Q: The target is a site-specific integrase from Bacillales, possibly just one domain of it. What are the sequences?

A: Target: MEFVDPIYNKKDLTLFRKKLRSQVNGDRNLLFFELGLATALRQSDLLDLTVKDVKYGIIRVRSKKRNKAIEIRLNDRVHSLAKAYIDSMDDDEKLFKFYRSTANRFLKKAAHECGLEENVGTHTMRKTKAYHLYIDSGYNISLVMDLLQHDEEGSTLSYIGWKKQKLEEELSAHDL

Starting minibinder: SKDEKFIEEAIEILEKMEEAKSYEEMDKLMKEITKLIKKFHKEDSKTMSLSMPMILLAIAFAATDIYDDFLQ

Computed backbone of the complex, before any changes:
């Protein structure tokens, strides 16, 4: 089992964004990263997104286990990136046409160019978002647990309504 | 102390998660660690030691990593 670290330093995050954007397919790679931060989705769920899922600035995430959705509103910055990228694409088209291995490679390349540990990978976006939300919320570990479980976690339905709404509010308000 | 008791209980659950052999078992253990963490937050977070905020996060990340690795 390999543990992946979040990007703890916001200055490193800024440099990491710059390095991603400078790559071949940099706009695509940056969008993948920004959507990962905005949504805290697992990489497999990000890779399943369609143009329709991001077109109007609201991402509906469906649990494969429970056939449920949560709704995450993109801020203007990330929504503008998505709109520029999806220009002229069809609604049913997959947003990203690469595999997990390709994503891992371009993320690790950007990390290397920033002098970050090469343990940046598929979970870095979720952990980066979770870490900064934890700090910015004053150590609200309950909120972080909800974030880390929001897409396919657990079988209990008892908290879906109020937990889902609270998580949607916090993710929508939290801009890294 | 309450901090030490929490850490010991959390580690025991994490060890069971590493040994889990079915989705049902893993899902039950994930619920168990989540409940433990949320109970500690509700009841003990105002009196926890200065080291505990990052220990809580580390435990949350460990549980998530084990769970995600199992799903693969």
């Amino acid at each position: 089992m390999e543990f992946v670290d979040p990007i703890y330093n916001k200055k490193d995050l800024t440099l990491f964004r710059k390095k991603l954007r400078s790559q071949v397919n940099g706009d695509r790679n940056l969008l993948f990263f920004e959507l990962g931060l905005a949504t805290a989705l697992r990489q497999s769920d990000l890779l399943d997104l369609t143009v329709k899922d991001v077109k109007y600035g609201i991402i509906r995430v469906r649990s494969k286990k429970r056939n449920k959705a949560i709704e995450i509103r993109l801020n203007d910055r990330v929504h503008s990136l998505a709109k520029a990228y999806i220009d002229s694409m069809d609604d049913d088209e997959k947003l990203f046409k690469f595999y997990r291995s390709t994503a891992n490679r371009f993320l690790k390349k950007a990390a290397h160019e920033c002098g970050l540990e090469e343990n940046v990978g598929t979970h870095t976006m979720r952990k980066t978002k979770a870490y900064h939300l934890y700090i910015d919320s004053g150590y609200n570990i309950s909120l972080v647990m909800d974030l880390l479980q929001h897409d396919e976690e657990g079988s209990t339905l008892s908290y879906i309504g109020w937990k889902k709404q609270k998580l949607e509010e916090e993710l929508s308000a939290h801009d890294l | 102390s309450k901090d030490e008791k929490f850490i010991e209980e959390a580690i025991e659950i994490l060890e069971k998660m590493e040994e889990a052999k079915s989705y049902e078992e893993m899902d039950k253990l994930m619920k168990e660690i989540t409940k433990l963490i949320k109970k500690f937050h509700k009841e003990d977070s105002k009196t926890m030691s200065l080291s505990m905020p990052m220990i809580l996060l580390a435990i949350a990340f460990a549980a998530t990593d084990i769970y995600d690795d199992f799903l693969q």

All structures and outcomes here are computed, not measured.

Q: The first step is I37V+L56F on the binder. I37, in helix 2, touches target I141 and M145; L56, in helix 3, touches I141. What happens?

A: The pair is predicted to be neutral, so the start remains the running best. Both new residues reach I141, though the shorter valine loses M145.

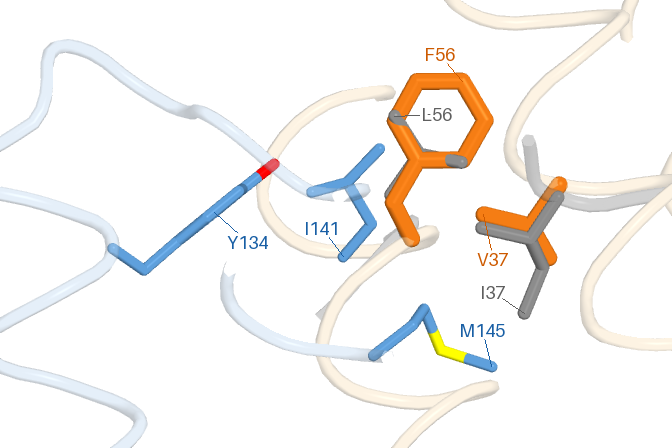
I37V+L56F near target Y134, I141 and M145, with old side chains gray, new ones orange and target residues blue. These views use one predicted model apiece and draw its polar contacts as dashes; only those that persist from model to model count as bonds in the text.

Q: And L56E+F61L? Binder F61, also in helix 3, rests against target P6, K127, A130 and L148.

A: This is far less likely to bind, by the model, which cannot place it reliably. A charge beside the hydrophobic target I141 and the missing ring could both hurt.

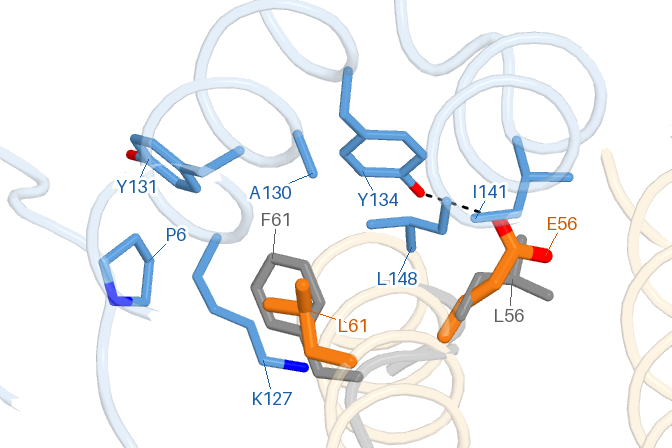
L56E+F61L with target P6, K127, A130, I141 and L148.

Q: E19K+S45G+K46P alters helix 1 and a loop, where none of the three keeps contact with the target. Does it matter?

A: Predicted affinity holds level, and the swaps are not kept. The replacements also stay clear of the interface.

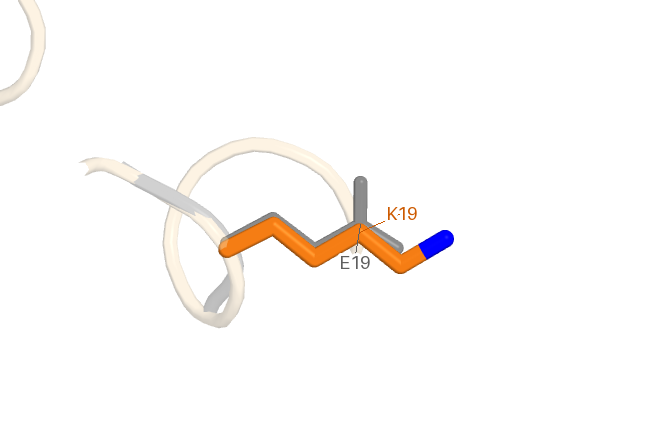
E19K, with no target residue near enough to draw.

Q: What about L57Y+A60V+D65K in helix 3? L57 meets target Y131 and Y134; A60 grazes I141, M145 and L148; D65 touches F3 and forms a salt bridge with K127.

A: It ranks much lower, without a trustworthy binding arrangement. Lysine could repel target K127, and the two larger side chains may crowd the interface.

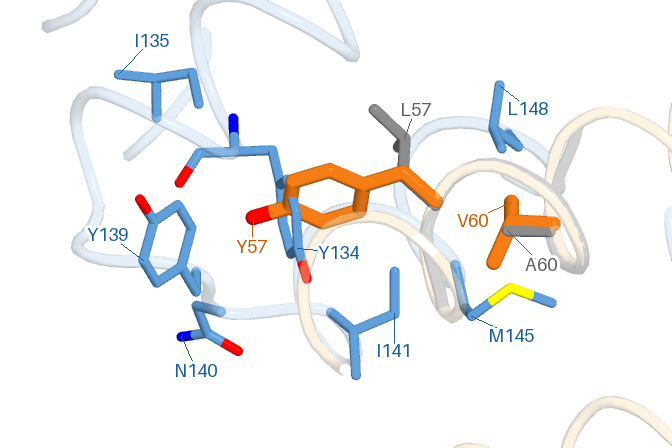
L57Y+A60V, overlaid on the earlier pose, near target Y134, I141, M145 and L148.

Q: E18R+H41Y+F61I? E18 is off the interface, H41 in helix 2 lies against target N140, I141 and S142, and F61 has its four partners.

A: Predicted affinity falls. R18 stays away and Y41 keeps the histidine's partners, but I61 retains only target K127. Losing the broad aromatic ring is the likeliest cause.

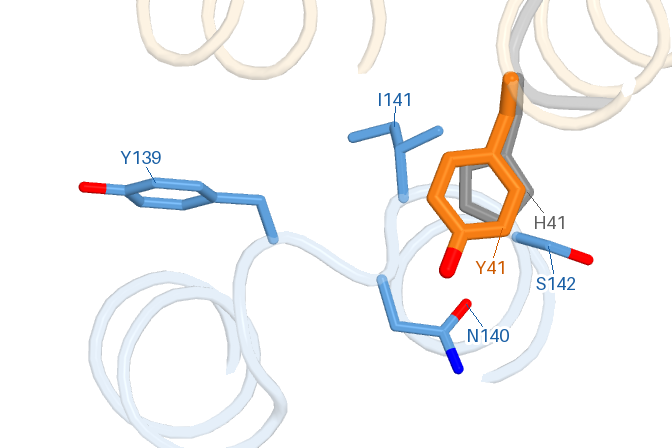
H41Y beside target N140, I141 and S142.

Q: Next is T34V+T64D+D68T. T34, in helix 2, touches target M145 and hydrogen-bonds to Q149. In helix 3, T64 skims target R126 and L148, while D68 touches H123 and bridges to R42 and R126.

A: This ranks higher and becomes the running best. D64 takes over both salt bridges and touches target L148, T68 hydrogen-bonds to R42, and V34 leans on Q149. The acid may be better placed one turn earlier, though no swap is isolated.

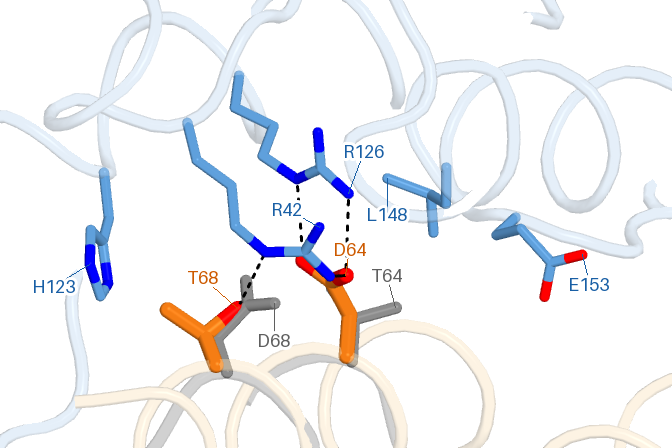
T64D+D68T among target R42, H123, R126 and L148.

Q: How does L57D+D64M fare? It replaces the leucine against target Y131 and Y134 and the aspartate between the arginines.

A: It is predicted to be strongly deleterious, and no dependable complex emerges. Aspartate probably suits the aromatic patch poorly, and methionine cannot form salt bridges.

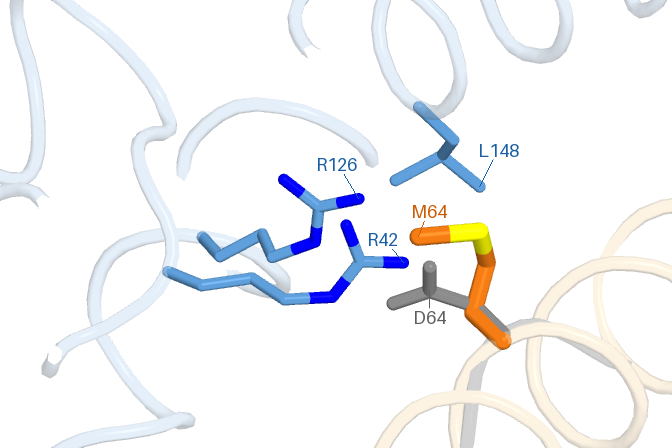
D64M, overlaid on the earlier pose, near target R42, R126 and L148.

Q: And L56F+D64E, changing a contact with target I141 and that same aspartate?

A: Predicted affinity falls sharply. E64 keeps both salt bridges but loses target L148, and F56 only brushes Y134 and I141. Since L56F was tolerated alongside I37V, the longer acid is the main suspect.

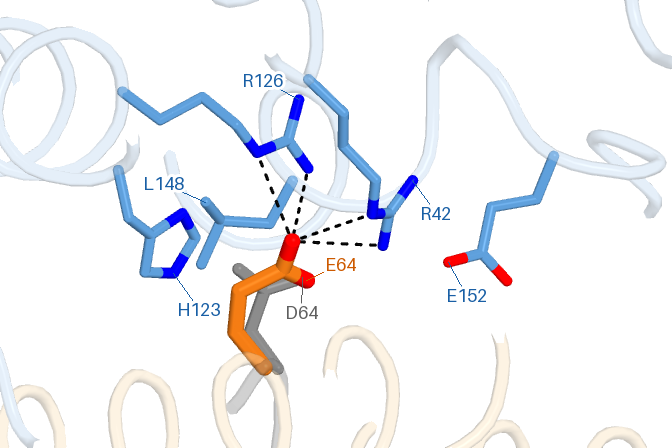
D64E with target R42, R126 and L148.

Q: What of E19K+A60L? E19 is away from the target, and A60 now touches target M145.

A: The pair is expected to enhance affinity and is carried forward. L60 reaches target I141, M145 and L148, while K19 contacts nothing there. Added hydrophobic contact may help, although binder K38 loses its salt bridge to target D146.

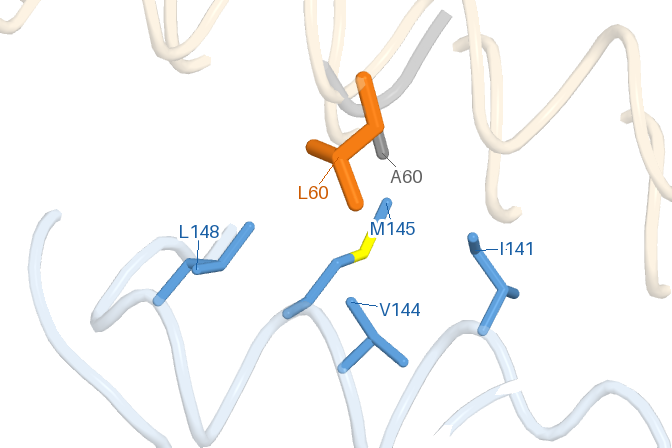
A60L near target I141, M145 and L148.

Q: M54S+D65L+T68Q is all in helix 3. M54 touches target Y131; D65 contacts M1, F3, H123 and K127; T68 touches H123 and hydrogen-bonds to R42. The result?

A: It ranks far lower. S54 makes no lasting contact, L65 keeps only target M1 and F3, and Q68 touches R42 without the hydrogen bond. Binder D64 also loses its bridge to R42, so a weakened polar network plausibly contributes.

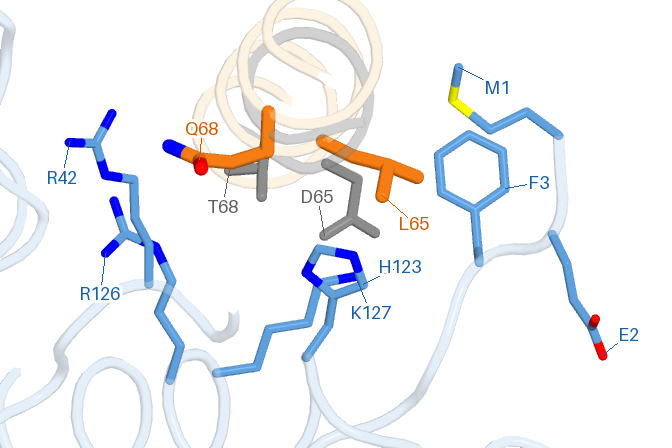
D65L+T68Q near target F3, R42, H123 and K127.

Q: Then D27A+L57F+D69S? D27, in helix 2, grazes target K65; L57 meets the two tyrosines; D69, in helix 3, touches target M1 and hydrogen-bonds to H123.

A: These are expected to reduce affinity. A27 loses contact and S69 loses the hydrogen bond. F57 adds target A130, but binder F61 comes off Y131, perhaps nudged by the new ring.

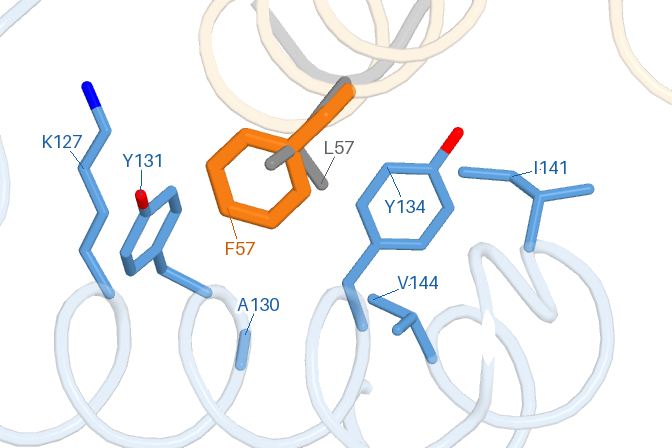
L57F with target A130, Y131 and Y134.

Q: And D27W+L56I+L57F? D27 and L57 are as before, and L56 now just brushes target Y134 and I141.

A: By the model, it is much less likely to bind. W27 reaches target R66, I56 meets I141, and F57 adds A130. Binder F61 again loses Y131, but the contacts don't explain the size of the drop.

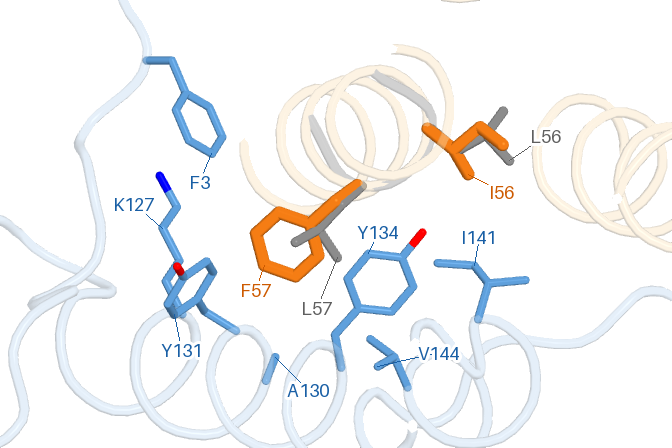
L56I+L57F near target A130, Y131, Y134 and I141.

Q: What does K38F+Y67G do? K38, in helix 2, currently touches target M145 and E152; Y67, in helix 3, touches R42 and H150.

A: Predicted affinity falls steeply, leaving the binder's position uncertain. Phenylalanine removes a charge near acidic target residues, while glycine gives up the ring and may loosen the helix.

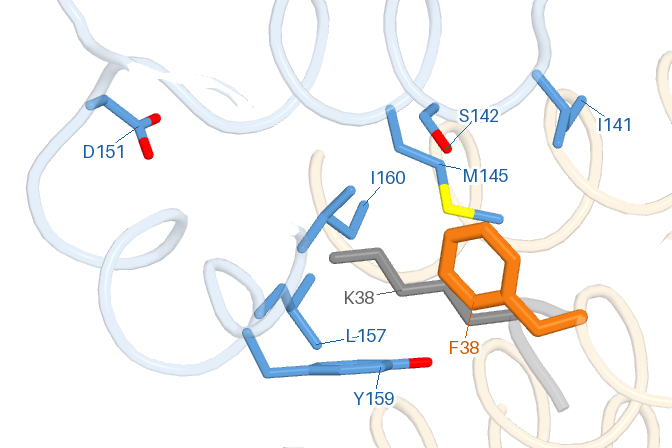
K38F near target S142, M145 and D151.

Q: And L60A alone, replacing the leucine against target I141, M145 and L148?

A: It is predicted to be beneficial and gives the new running best, with K19 retained. A60 touches only target M145, but binder K38 regains its bridge to D146 and L56 settles against I141. With changes in both directions ranking higher, leucine cannot be credited for the earlier gain, which the contacts leave unexplained.

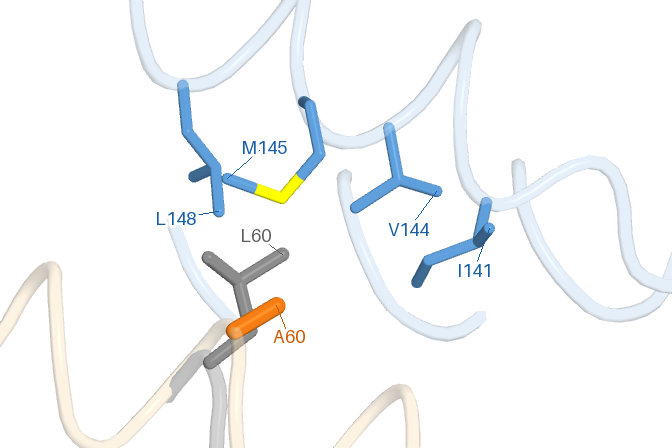
L60A near target I141, M145 and L148.

Q: V34I+Y67L+T68Y? V34 touches target Q149, Y67 touches R42 and E152, and T68 hydrogen-bonds to R42.

A: It ranks much lower. I34 keeps target Q149, L67 loses R42, and Y68 touches R42 and H123 but hydrogen-bonds to Q43 instead. A looser hold on the arginine may be responsible.

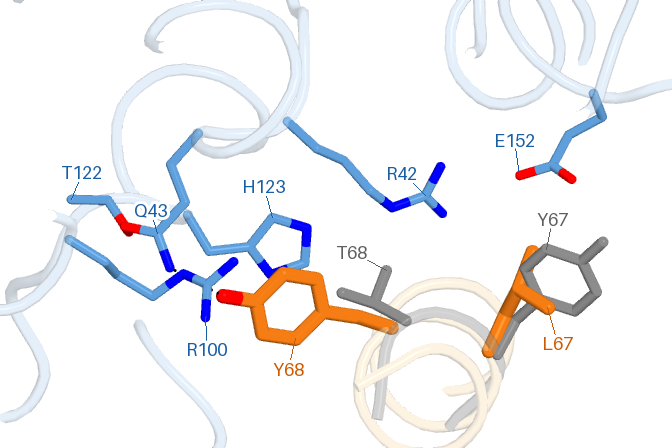
Y67L+T68Y with target R42, Q43, H123 and E152.

Q: What about K38L? The lysine touches target S142 and bridges to D146, though it also lies near the positive K163.

A: This swap alone is expected to reduce affinity greatly. L38 touches target S142 and M145 but cannot pair with D146, and binder D64 and D65 lose hydrogen bonds to H123. A hydrophobic residue seems ill-suited here, consistent with the K38F step.

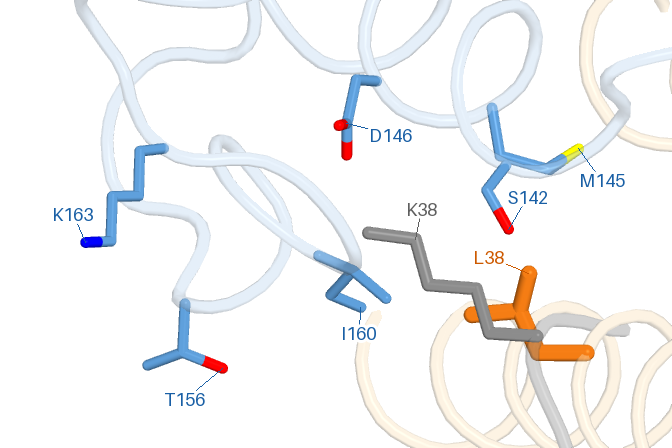
K38L near target S142, M145, D146 and K163.

Q: And E15Q+D27E, in helices 1 and 2, where neither residue currently holds a target contact?

A: The change is predicted to be neutral and is not kept. Q15 stays clear, and E27 merely skims target E153.

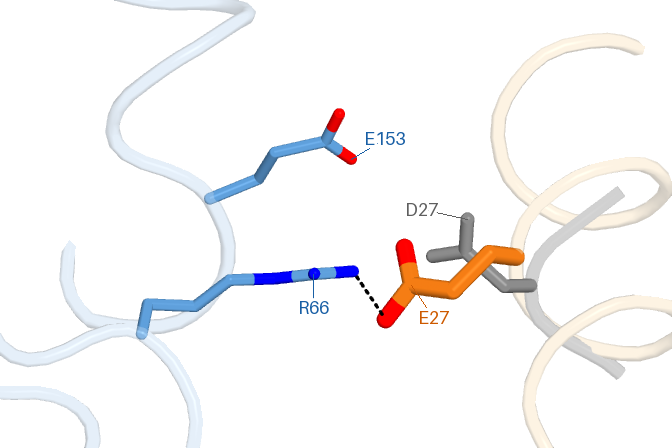
D27E near target R66 and E153.

Q: Which design is best overall?

A: The one from the L60A step, carrying E19K+T34V+T64D+D68T relative to the start. It ranks far higher than the start, with a confidently modelled interface.

Final sequence: SKDEKFIEEAIEILEKMEKAKSYEEMDKLMKEIVKLIKKFHKEDSKTMSLSMPMILLAIAFAADDIYTDFLQ

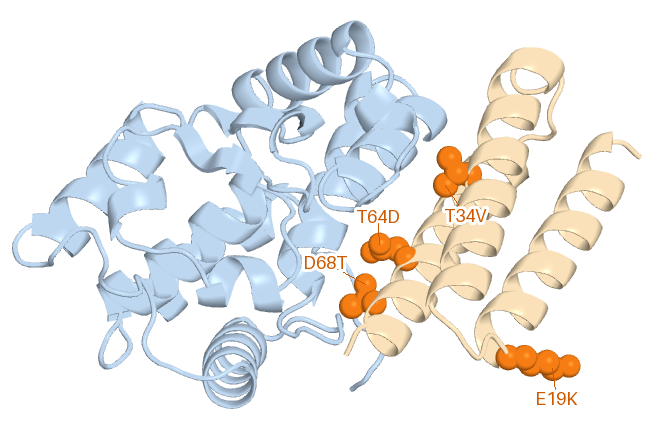
The final complex, target pale blue and binder pale orange, with side chains that differ from the start as orange spheres.

Q: What does this target want from a binder?

A: The predictions favor a hydrophobic center: binder I37, L56 and A60 against target I141 and M145, M54 and L57 against its tyrosines Y131 and Y134, and an aromatic F61 spanning P6, K127, A130 and Y131.

Around it they favor matched charges: binder K38 for target D146, the short acid D64 for R42 and R126, and D65 for K127. Binder Y67 and T68 also hold target R42.

They disfavor a hydrophobic residue at binder position 38. Less certainly, because the swaps came in groups, they disfavor acids at 56 or 57, larger rings at 57, losing the ring at 61 or 67, and replacing D64 or D65.